Student: The target is large ribosomal subunit protein uL30 from Clostridia, possibly just one domain of it.

Target sequence: MAETKKPAAKKPAAKKPAVKKAASLTIKLTRSLSGRSEKQIATAQSLGLKKIGDVTVQPDNAQTNGKIAKISHMVLVTKA

Starting minibinder: GEREEFEDAEYYLMSALYRKYMNSDDEEGRELYYRIKEEVMREFDRLYREGRYGEALEVVKKYEKYL

Folding the sequences together gives this model.
């Protein structure tokens, strides 16, 4: 019933308590960033990926998945 | 240039495949994604090595059936 406002004010607490632990993504850079567009490089670097073989663990959320989609051809993603 | 168009085609196809198959909790979808990606990236990589950047859209058309 409270949906008439944005306050949802904040985001809905529907972000349920993160489980349990576990929705995280392990992201490995599998292709070189050399020669890629600045946009793709910046996206990879925002995830902490610079060189082939770099691995980062990030939360499995919309922001992270959006970044991965932009560079999905250069990474291997495993759900943990 | 043509390289930018190649990169755009690569980005378009792979981002769409990722959003479709990897955003779900479906294990079979994730397996299919990597199988398709292996094939798609092999074709893009070949075109890139051969300098055939304008043919990247043909790869997109070939794999649109998975979108």
């Amino acid at each position: 019933m409270a949906e008439t406002k944005k306050p949802a004010a904040k985001k809905p607490a529907a972000k349920k308590p993160a489980v349990k632990k576990a929705a995280s993504l392990t992201i490995k850079l599998t292709r070189s960033l050399s020669g890629r567009s600045e946009k793709q490089i910046a996206t990879a670097q925002s995830l902490g990926l610079k060189k082939i073989g770099d691995v980062t663990v990030q939360p499995d959320n919309a922001q992270t998945n959006g970044k991965i989609a932009k560079i999905s051809h250069m990474v291997l993603v495993t759900k943990a | 240039g043509e390289r930018e168009e190649f990169e755009d085609a690569e980005y378009y196809l792979m981002s769409a495949l990722y959003r479709k198959y990897m955003n779900s909790d479906d294990e079979e979808g994730r397996e299919l994604y990597y199988r398709i990606k292996e094939e798609v990236m092999r074709e893009f990589d070949r075109l890139y090595r051969e300098g055939r950047y304008g043919e990247a859209l043909e790869v997109v058309k070939k794999y649109e059936k998975y979108l």

Where is the binding site?

Tutor: It spans the target's helical residues, including N65, A69 and K70, loop residues such as R31, R36, S72 and H73, and strand residues from V75 to K79. The structures are computed, so read every binding effect as a prediction rather than a measurement. Each mutant is compared with the template, the best design so far.

Student: How do Y18->K, R19->K and D25->E look for binding?

Tutor: Poor; predicted binding deteriorates sharply. Y18, on binder helix 1, hydrogen-bonds to target N65 and rests against I68, A69, S72 and V77. Binder R19 touches target A69, and loop residue D25 pairs with target K79. The mutant has no reliable placement. Losing the aromatic ring may matter, but the three effects can't be separated.

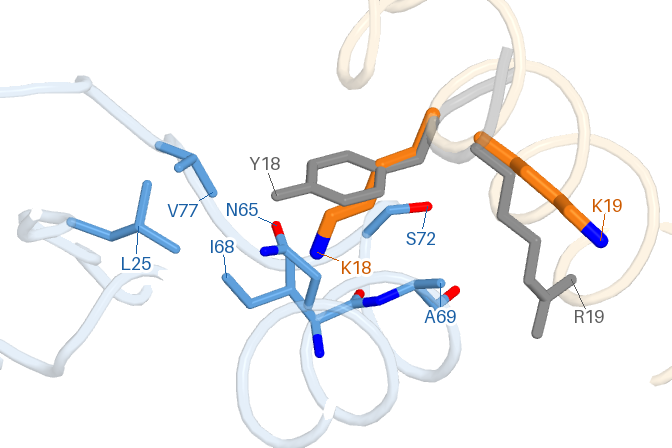
Y18->K and R19->K overlaid near target N65, I68 and A69, with old side chains gray, new ones orange and target residues blue. These views use one predicted model apiece and draw its polar contacts as dashes; some don't hold up in repeat predictions, and the text doesn't count them.

Student: So if I introduce Y11->E, S15->A and N23->L, does binding go down?

Tutor: No, predicted binding goes up greatly, and this becomes the template. On helix 1, E11 keeps tyrosine's contact with target K70, adding a salt bridge to K39 and a hydrogen bond to Q40. Binder A15 still meets target A69, and loop residue L23 settles against target N65, which asparagine only grazed. Charge pairing and added packing may both contribute.

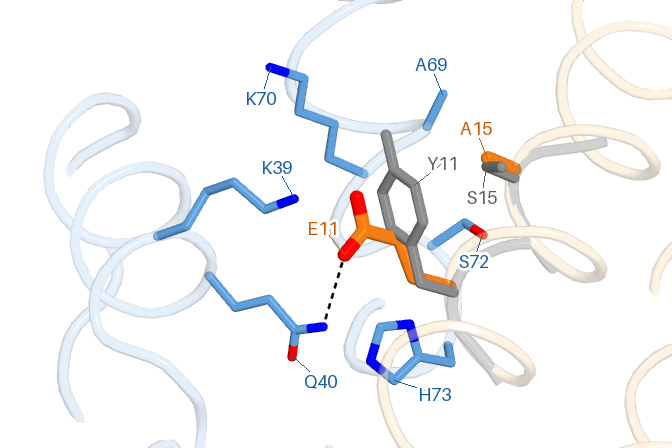
Y11->E and S15->A with target K39, Q40, A69 and K70.

Student: Tell me whether binding rises after D25->G, K37->Y and D45->E.

Tutor: No, it is predicted to fall steeply. K37, on helix 2, hydrogen-bonds to the target backbone at S72 and V75 and leans on H73. Tyrosine keeps the V75 bond but trades S72 and H73 for T30 and L76. Binder position 25 has no stable contact either way, and E45 retains the salt bridge to target R31.

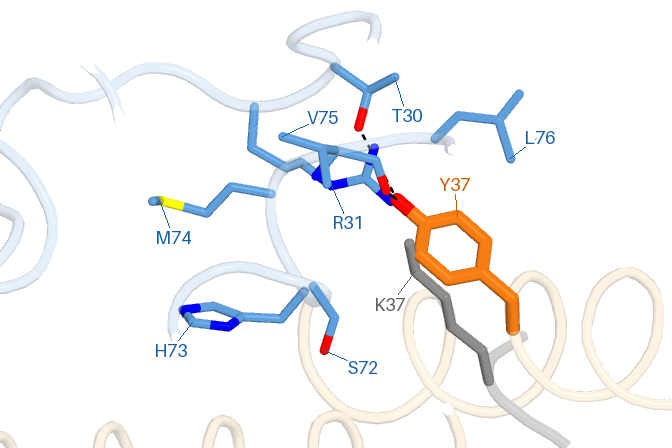
K37->Y with target T30, S72, H73, V75 and L76.

Student: Were the binder to carry Y18->H, M22->L and R30->Q, how would it fare?

Tutor: Much worse than the template, by prediction. The smaller H18 bonds to target N65's backbone but no longer reaches S72. Binder L22 preserves contact with target V77, while Q30 withdraws from target K79, removing both a like-charge pairing and some packing. Reduced surface coverage may be the cost.

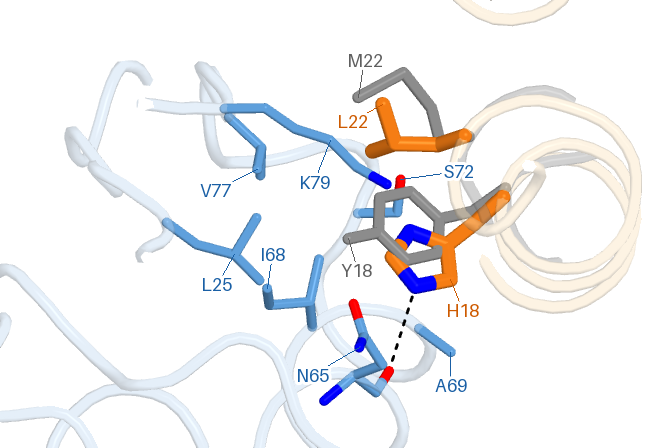
Y18->H and M22->L with target N65, A69, V77 and K79.

Student: Do E11->D, M14->Y and K37->M do anything to binding at all?

Tutor: Yes, they severely weaken predicted binding, leaving no dependable pose. In the template, M14 on helix 1 lies against target H73, and its backbone bonds to S72. Tyrosine might crowd that spot, D11 has less reach, and M37 lacks lysine's hydrogen-bonding amine.

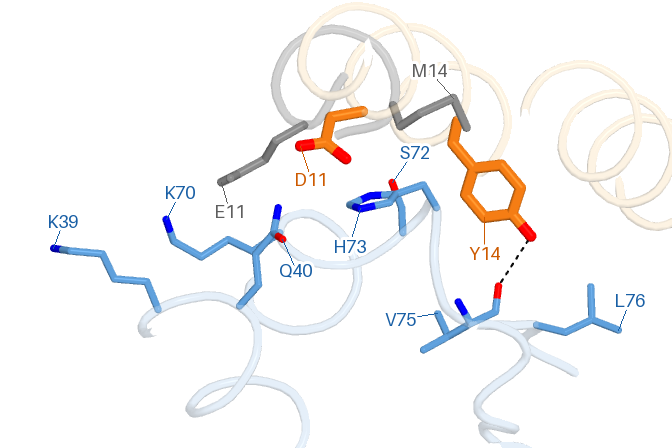
E11->D and M14->Y with target K39, Q40, S72 and H73.

Student: Does the M41->D mutant represent an improvement?

Tutor: No, a predicted regression. M41, on helix 2, nestles against target R31 and H73, which aspartate hardly reaches. A long nonpolar side chain seems more useful here than a short acid, even beside arginine.

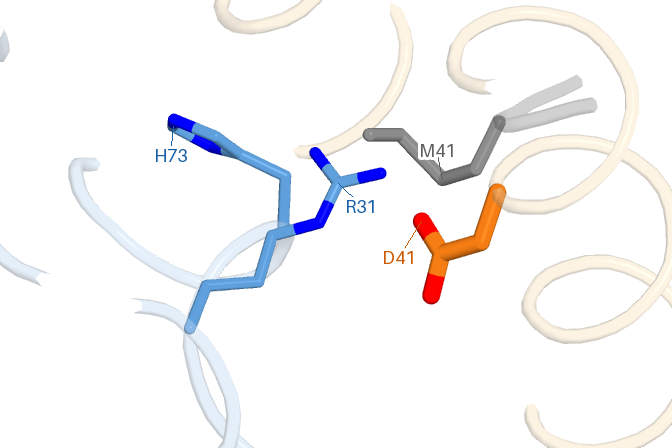
M41->D with target R31 and H73.

Student: How do Y18->S, L23->N and M41->Y look?

Tutor: Poor; modelled binding deteriorates greatly, and the placement is uncertain. Serine probably can't cover the target patch around I68 and A69, asparagine may surrender leucine's contact with target N65, and tyrosine may fit awkwardly beside target R31.

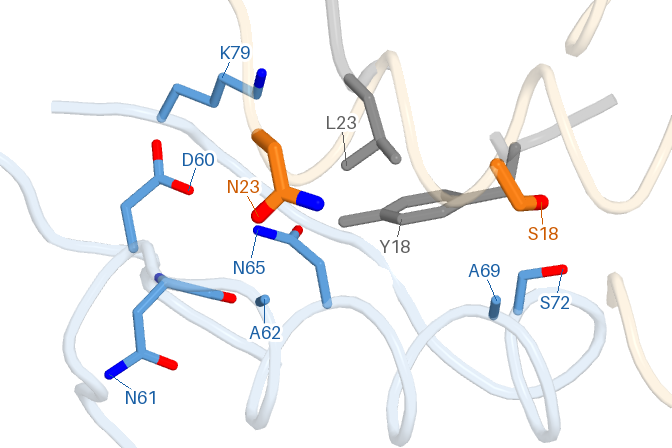
Y18->S and L23->N overlaid near target N65, A69 and K79.

Student: If I introduce E10->V, A15->G and M41->K, does binding go down?

Tutor: Yes, predicted binding drops heavily. On helix 1, V10 still touches target H73 but loses glutamate's salt bridge to R36. Glycine only skims target A69, and binder K41 replaces packing with a positive charge near target R31, probably repelling it.

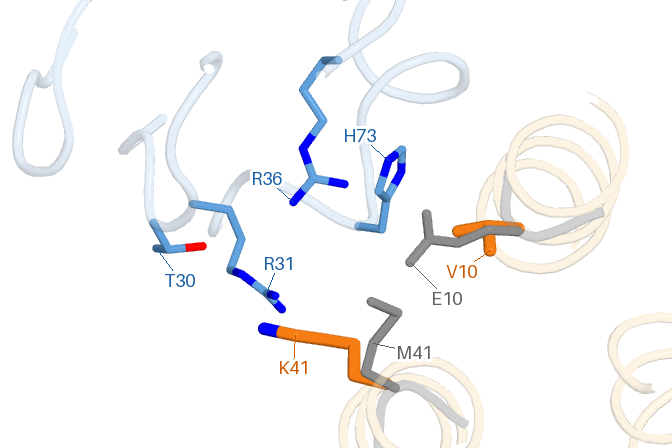
M41->K and E10->V with target R31, R36 and H73.

Student: Does binding rise after K37->Y alone?

Tutor: No, computed binding falls sharply, with no trustworthy pose. This isolates position 37: lysine's slender chain and amine apparently suit the target backbone at S72 and V75 far better than a bulky ring does.

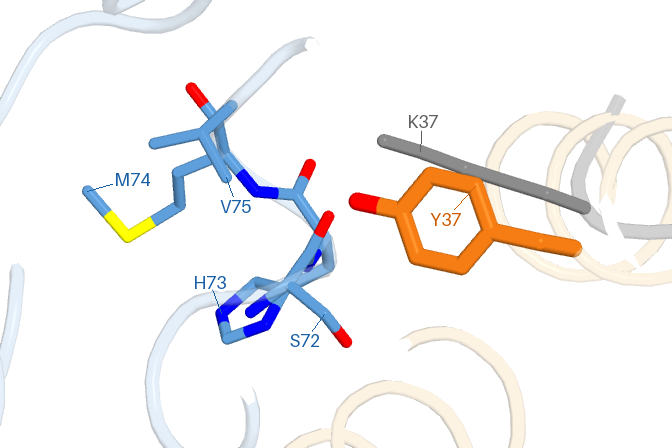
K37->Y overlaid near target S72, H73 and V75.

Student: Were the binder to carry S24->E, how would it compare?

Tutor: It is expected to bind better, and it becomes the template. This loop position only brushes target K79 before and after, so the contacts don't explain the gain. Longer-range attraction to the lysine-rich target is one possibility.

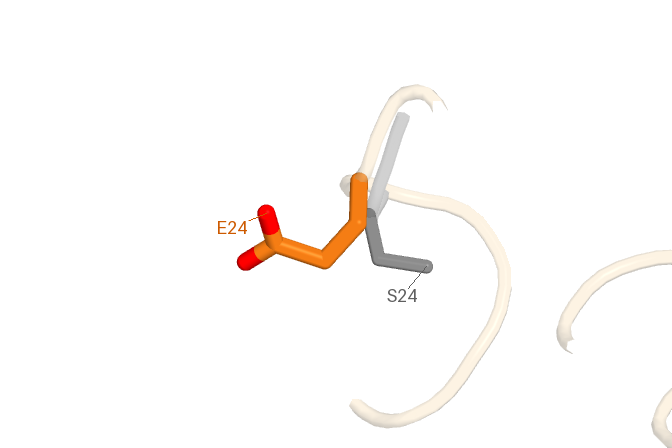
S24->E, with no target residue close enough to draw.

Student: Does M14->F do anything to binding?

Tutor: Yes, it greatly weakens predicted binding. Methionine's contacts with target S72 and H73 vanish, phenylalanine finds no lasting partner, and the binder sits differently. The site may need a flexible chain where the ring is rigid.

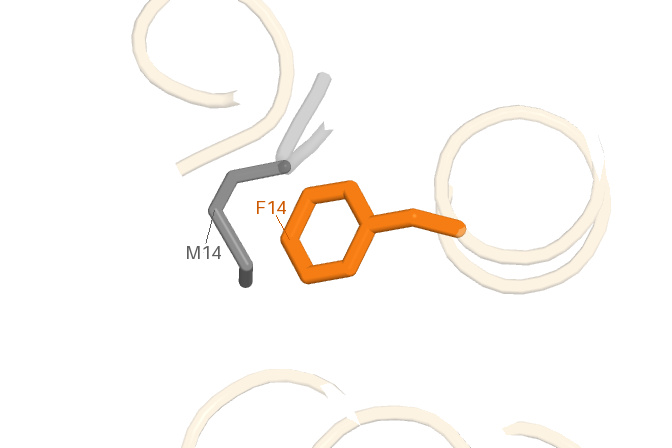
M14->F in overlaid binders, with no target residue near enough to show.

Student: Is the mutant with E7->L, E10->Q and K37->N an improvement?

Tutor: No, a large predicted regression, with a shifted pose. On helix 1, L7 loses glutamate's contact with target R36 and its bond to the S37 backbone, while binder Q10 forfeits the salt bridge to target R36. The shorter N37 bonds to the target backbone at V77 instead of S72 and V75. These lost anchors plausibly set the alignment.

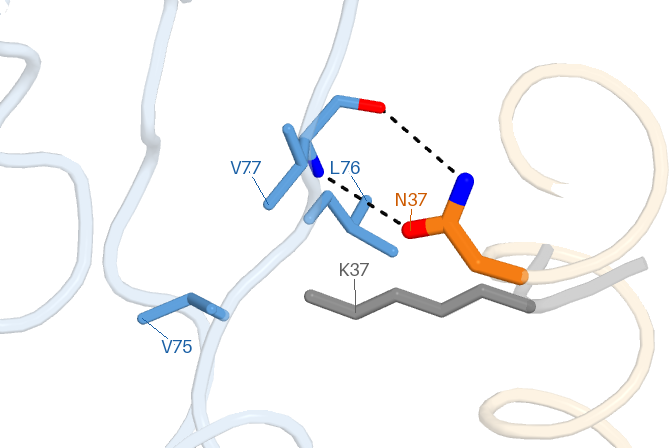
K37->N in overlaid binders, with target V75, L76 and V77.

Student: How do Y18->F, Y34->L and D45->Y look for binding?

Tutor: Poor; predicted binding deteriorates badly, and no clear pose emerges. The template's Y34, on helix 2, rests on target L76 and bonds to the V77 backbone. The mutations remove both existing tyrosine hydroxyls and the acid paired with target R31, and any of these losses could matter.

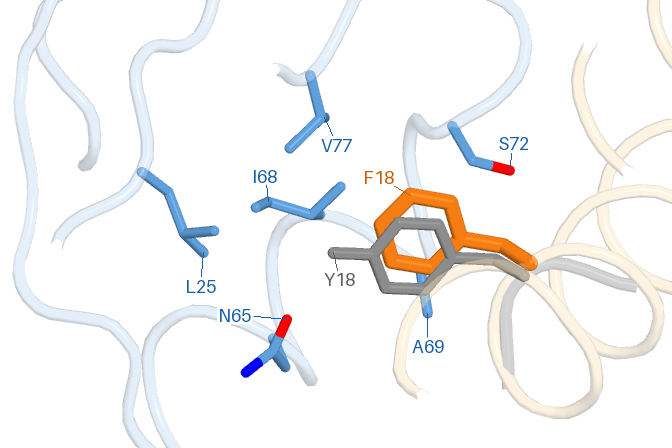
Y18->F overlaid near target N65, I68 and A69.

Student: So with Y18->N, E24->K and K37->E, does binding go down?

Tutor: Yes, modelled binding drops steeply, without a convincing placement. The ring covering target I68 and A69 is gone, and two charges are reversed. Glutamate at binder position 37 would be ill suited to the backbone oxygens of target S72 and V75.

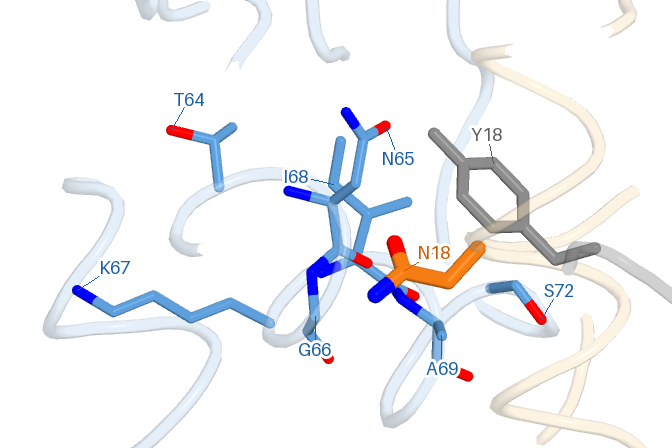
Y18->N overlaid near target N65, I68, A69 and S72.

Student: Tell me whether binding rises after E7->Q, R19->M and M22->Y.

Tutor: No, it is predicted to fall a long way. The binder adopts another pose, where none of the new residues holds a contact. Their predecessors met target R36 and S37, A69, and V77, respectively. Which mutation drives the move is unclear.

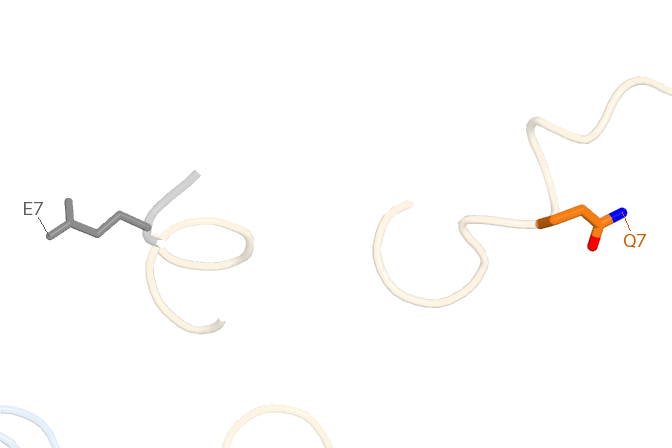
E7->Q in overlaid binders, with no target residue within drawing range.

Student: Were the binder to carry A15->I, how would it fare?

Tutor: Far worse than the template, in the prediction. Alanine fits against target A69, whereas isoleucine makes no stable contact, and binder E7, E11 and R19 each lose an interaction. The branched side chain probably keeps helix 1 from seating closely.

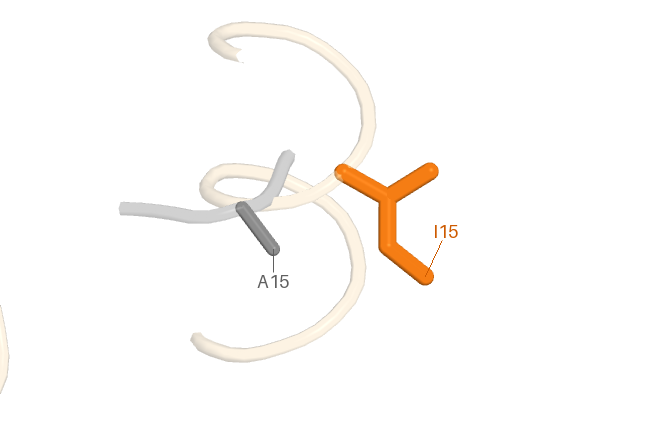
A15->I in overlaid binders, with no target residue drawn.

Student: Do E7->D, Y18->W and Y33->R affect binding at all?

Tutor: Yes, they weaken computed binding drastically and leave the pose unresolved. Aspartate may fall short of target S37, and tryptophan may be too large for tyrosine's patch. Binder Y33 only grazes target S72, so its role is hard to judge.

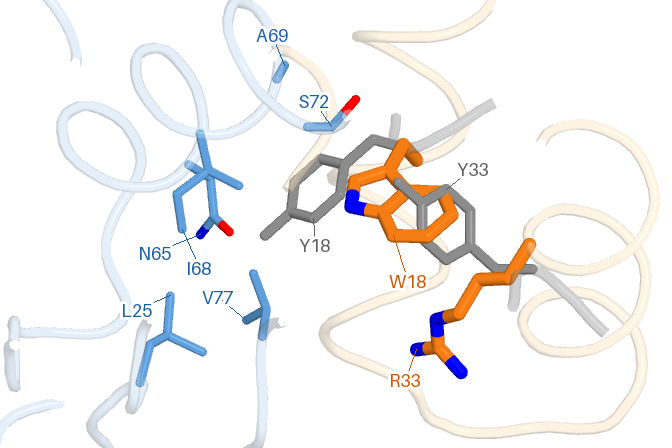
Y18->W and Y33->R overlaid near target N65, A69 and S72.

Student: Do A15->F, Y34->I and M41->E represent an improvement?

Tutor: No, a major predicted regression. F15 still meets target A69 and adds a backbone bond to S72, but binder E7, E11 and R19 lose contacts, again suggesting crowding. I34 gives up tyrosine's hold on target L76 and V77, and E41 scarcely reaches target R31.

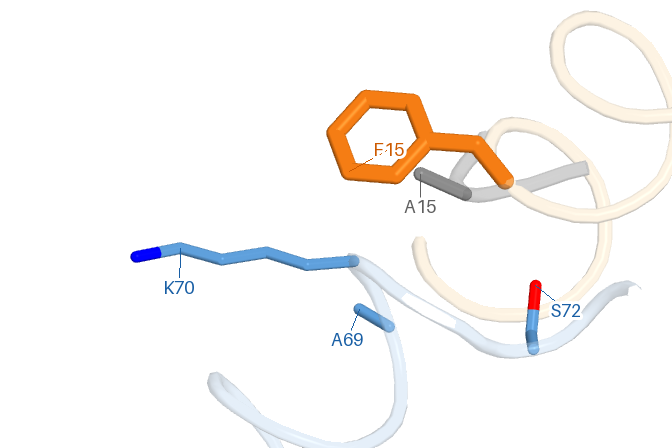
A15->F with target A69, K70 and S72.

Student: Which design is best overall?

Tutor: The one carrying Y11->E, S15->A, N23->L and S24->E. It is predicted to bind far better than the start, with a confidently modelled interface.

Final sequence: GEREEFEDAEEYLMAALYRKYMLEDDEEGRELYYRIKEEVMREFDRLYREGRYGEALEVVKKYEKYL

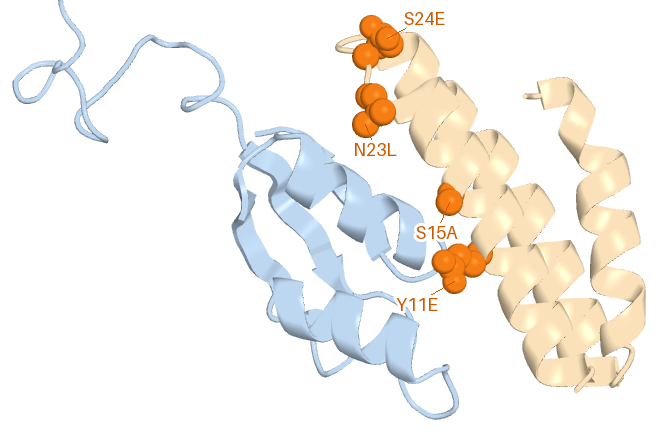
The final complex, with the target pale blue, the binder pale orange and side chains that differ from the start as orange spheres.

Student: What does this target want from a binder?

Tutor: The predictions favor acids around a closely packed center. Binder E7 and E10 meet target R36, binder E11 meets target Q40 and K70, and binder D45 pairs with target R31. An acid at loop position 24 also helps, for uncertain reasons.

In the center, single mutations support a small A15 against target A69, flexible M14 and M41 against target H73, and K37 bonding to the target backbone. Binder Y18 and Y34 combine ring packing with hydrogen bonds, and M22 and L23 add nonpolar contact, though their evidence comes from combined mutations. The predictions argue against bulk at binder position 15, rings at 14 or 37, charge at 41, and probably any of the tried replacements for Y18.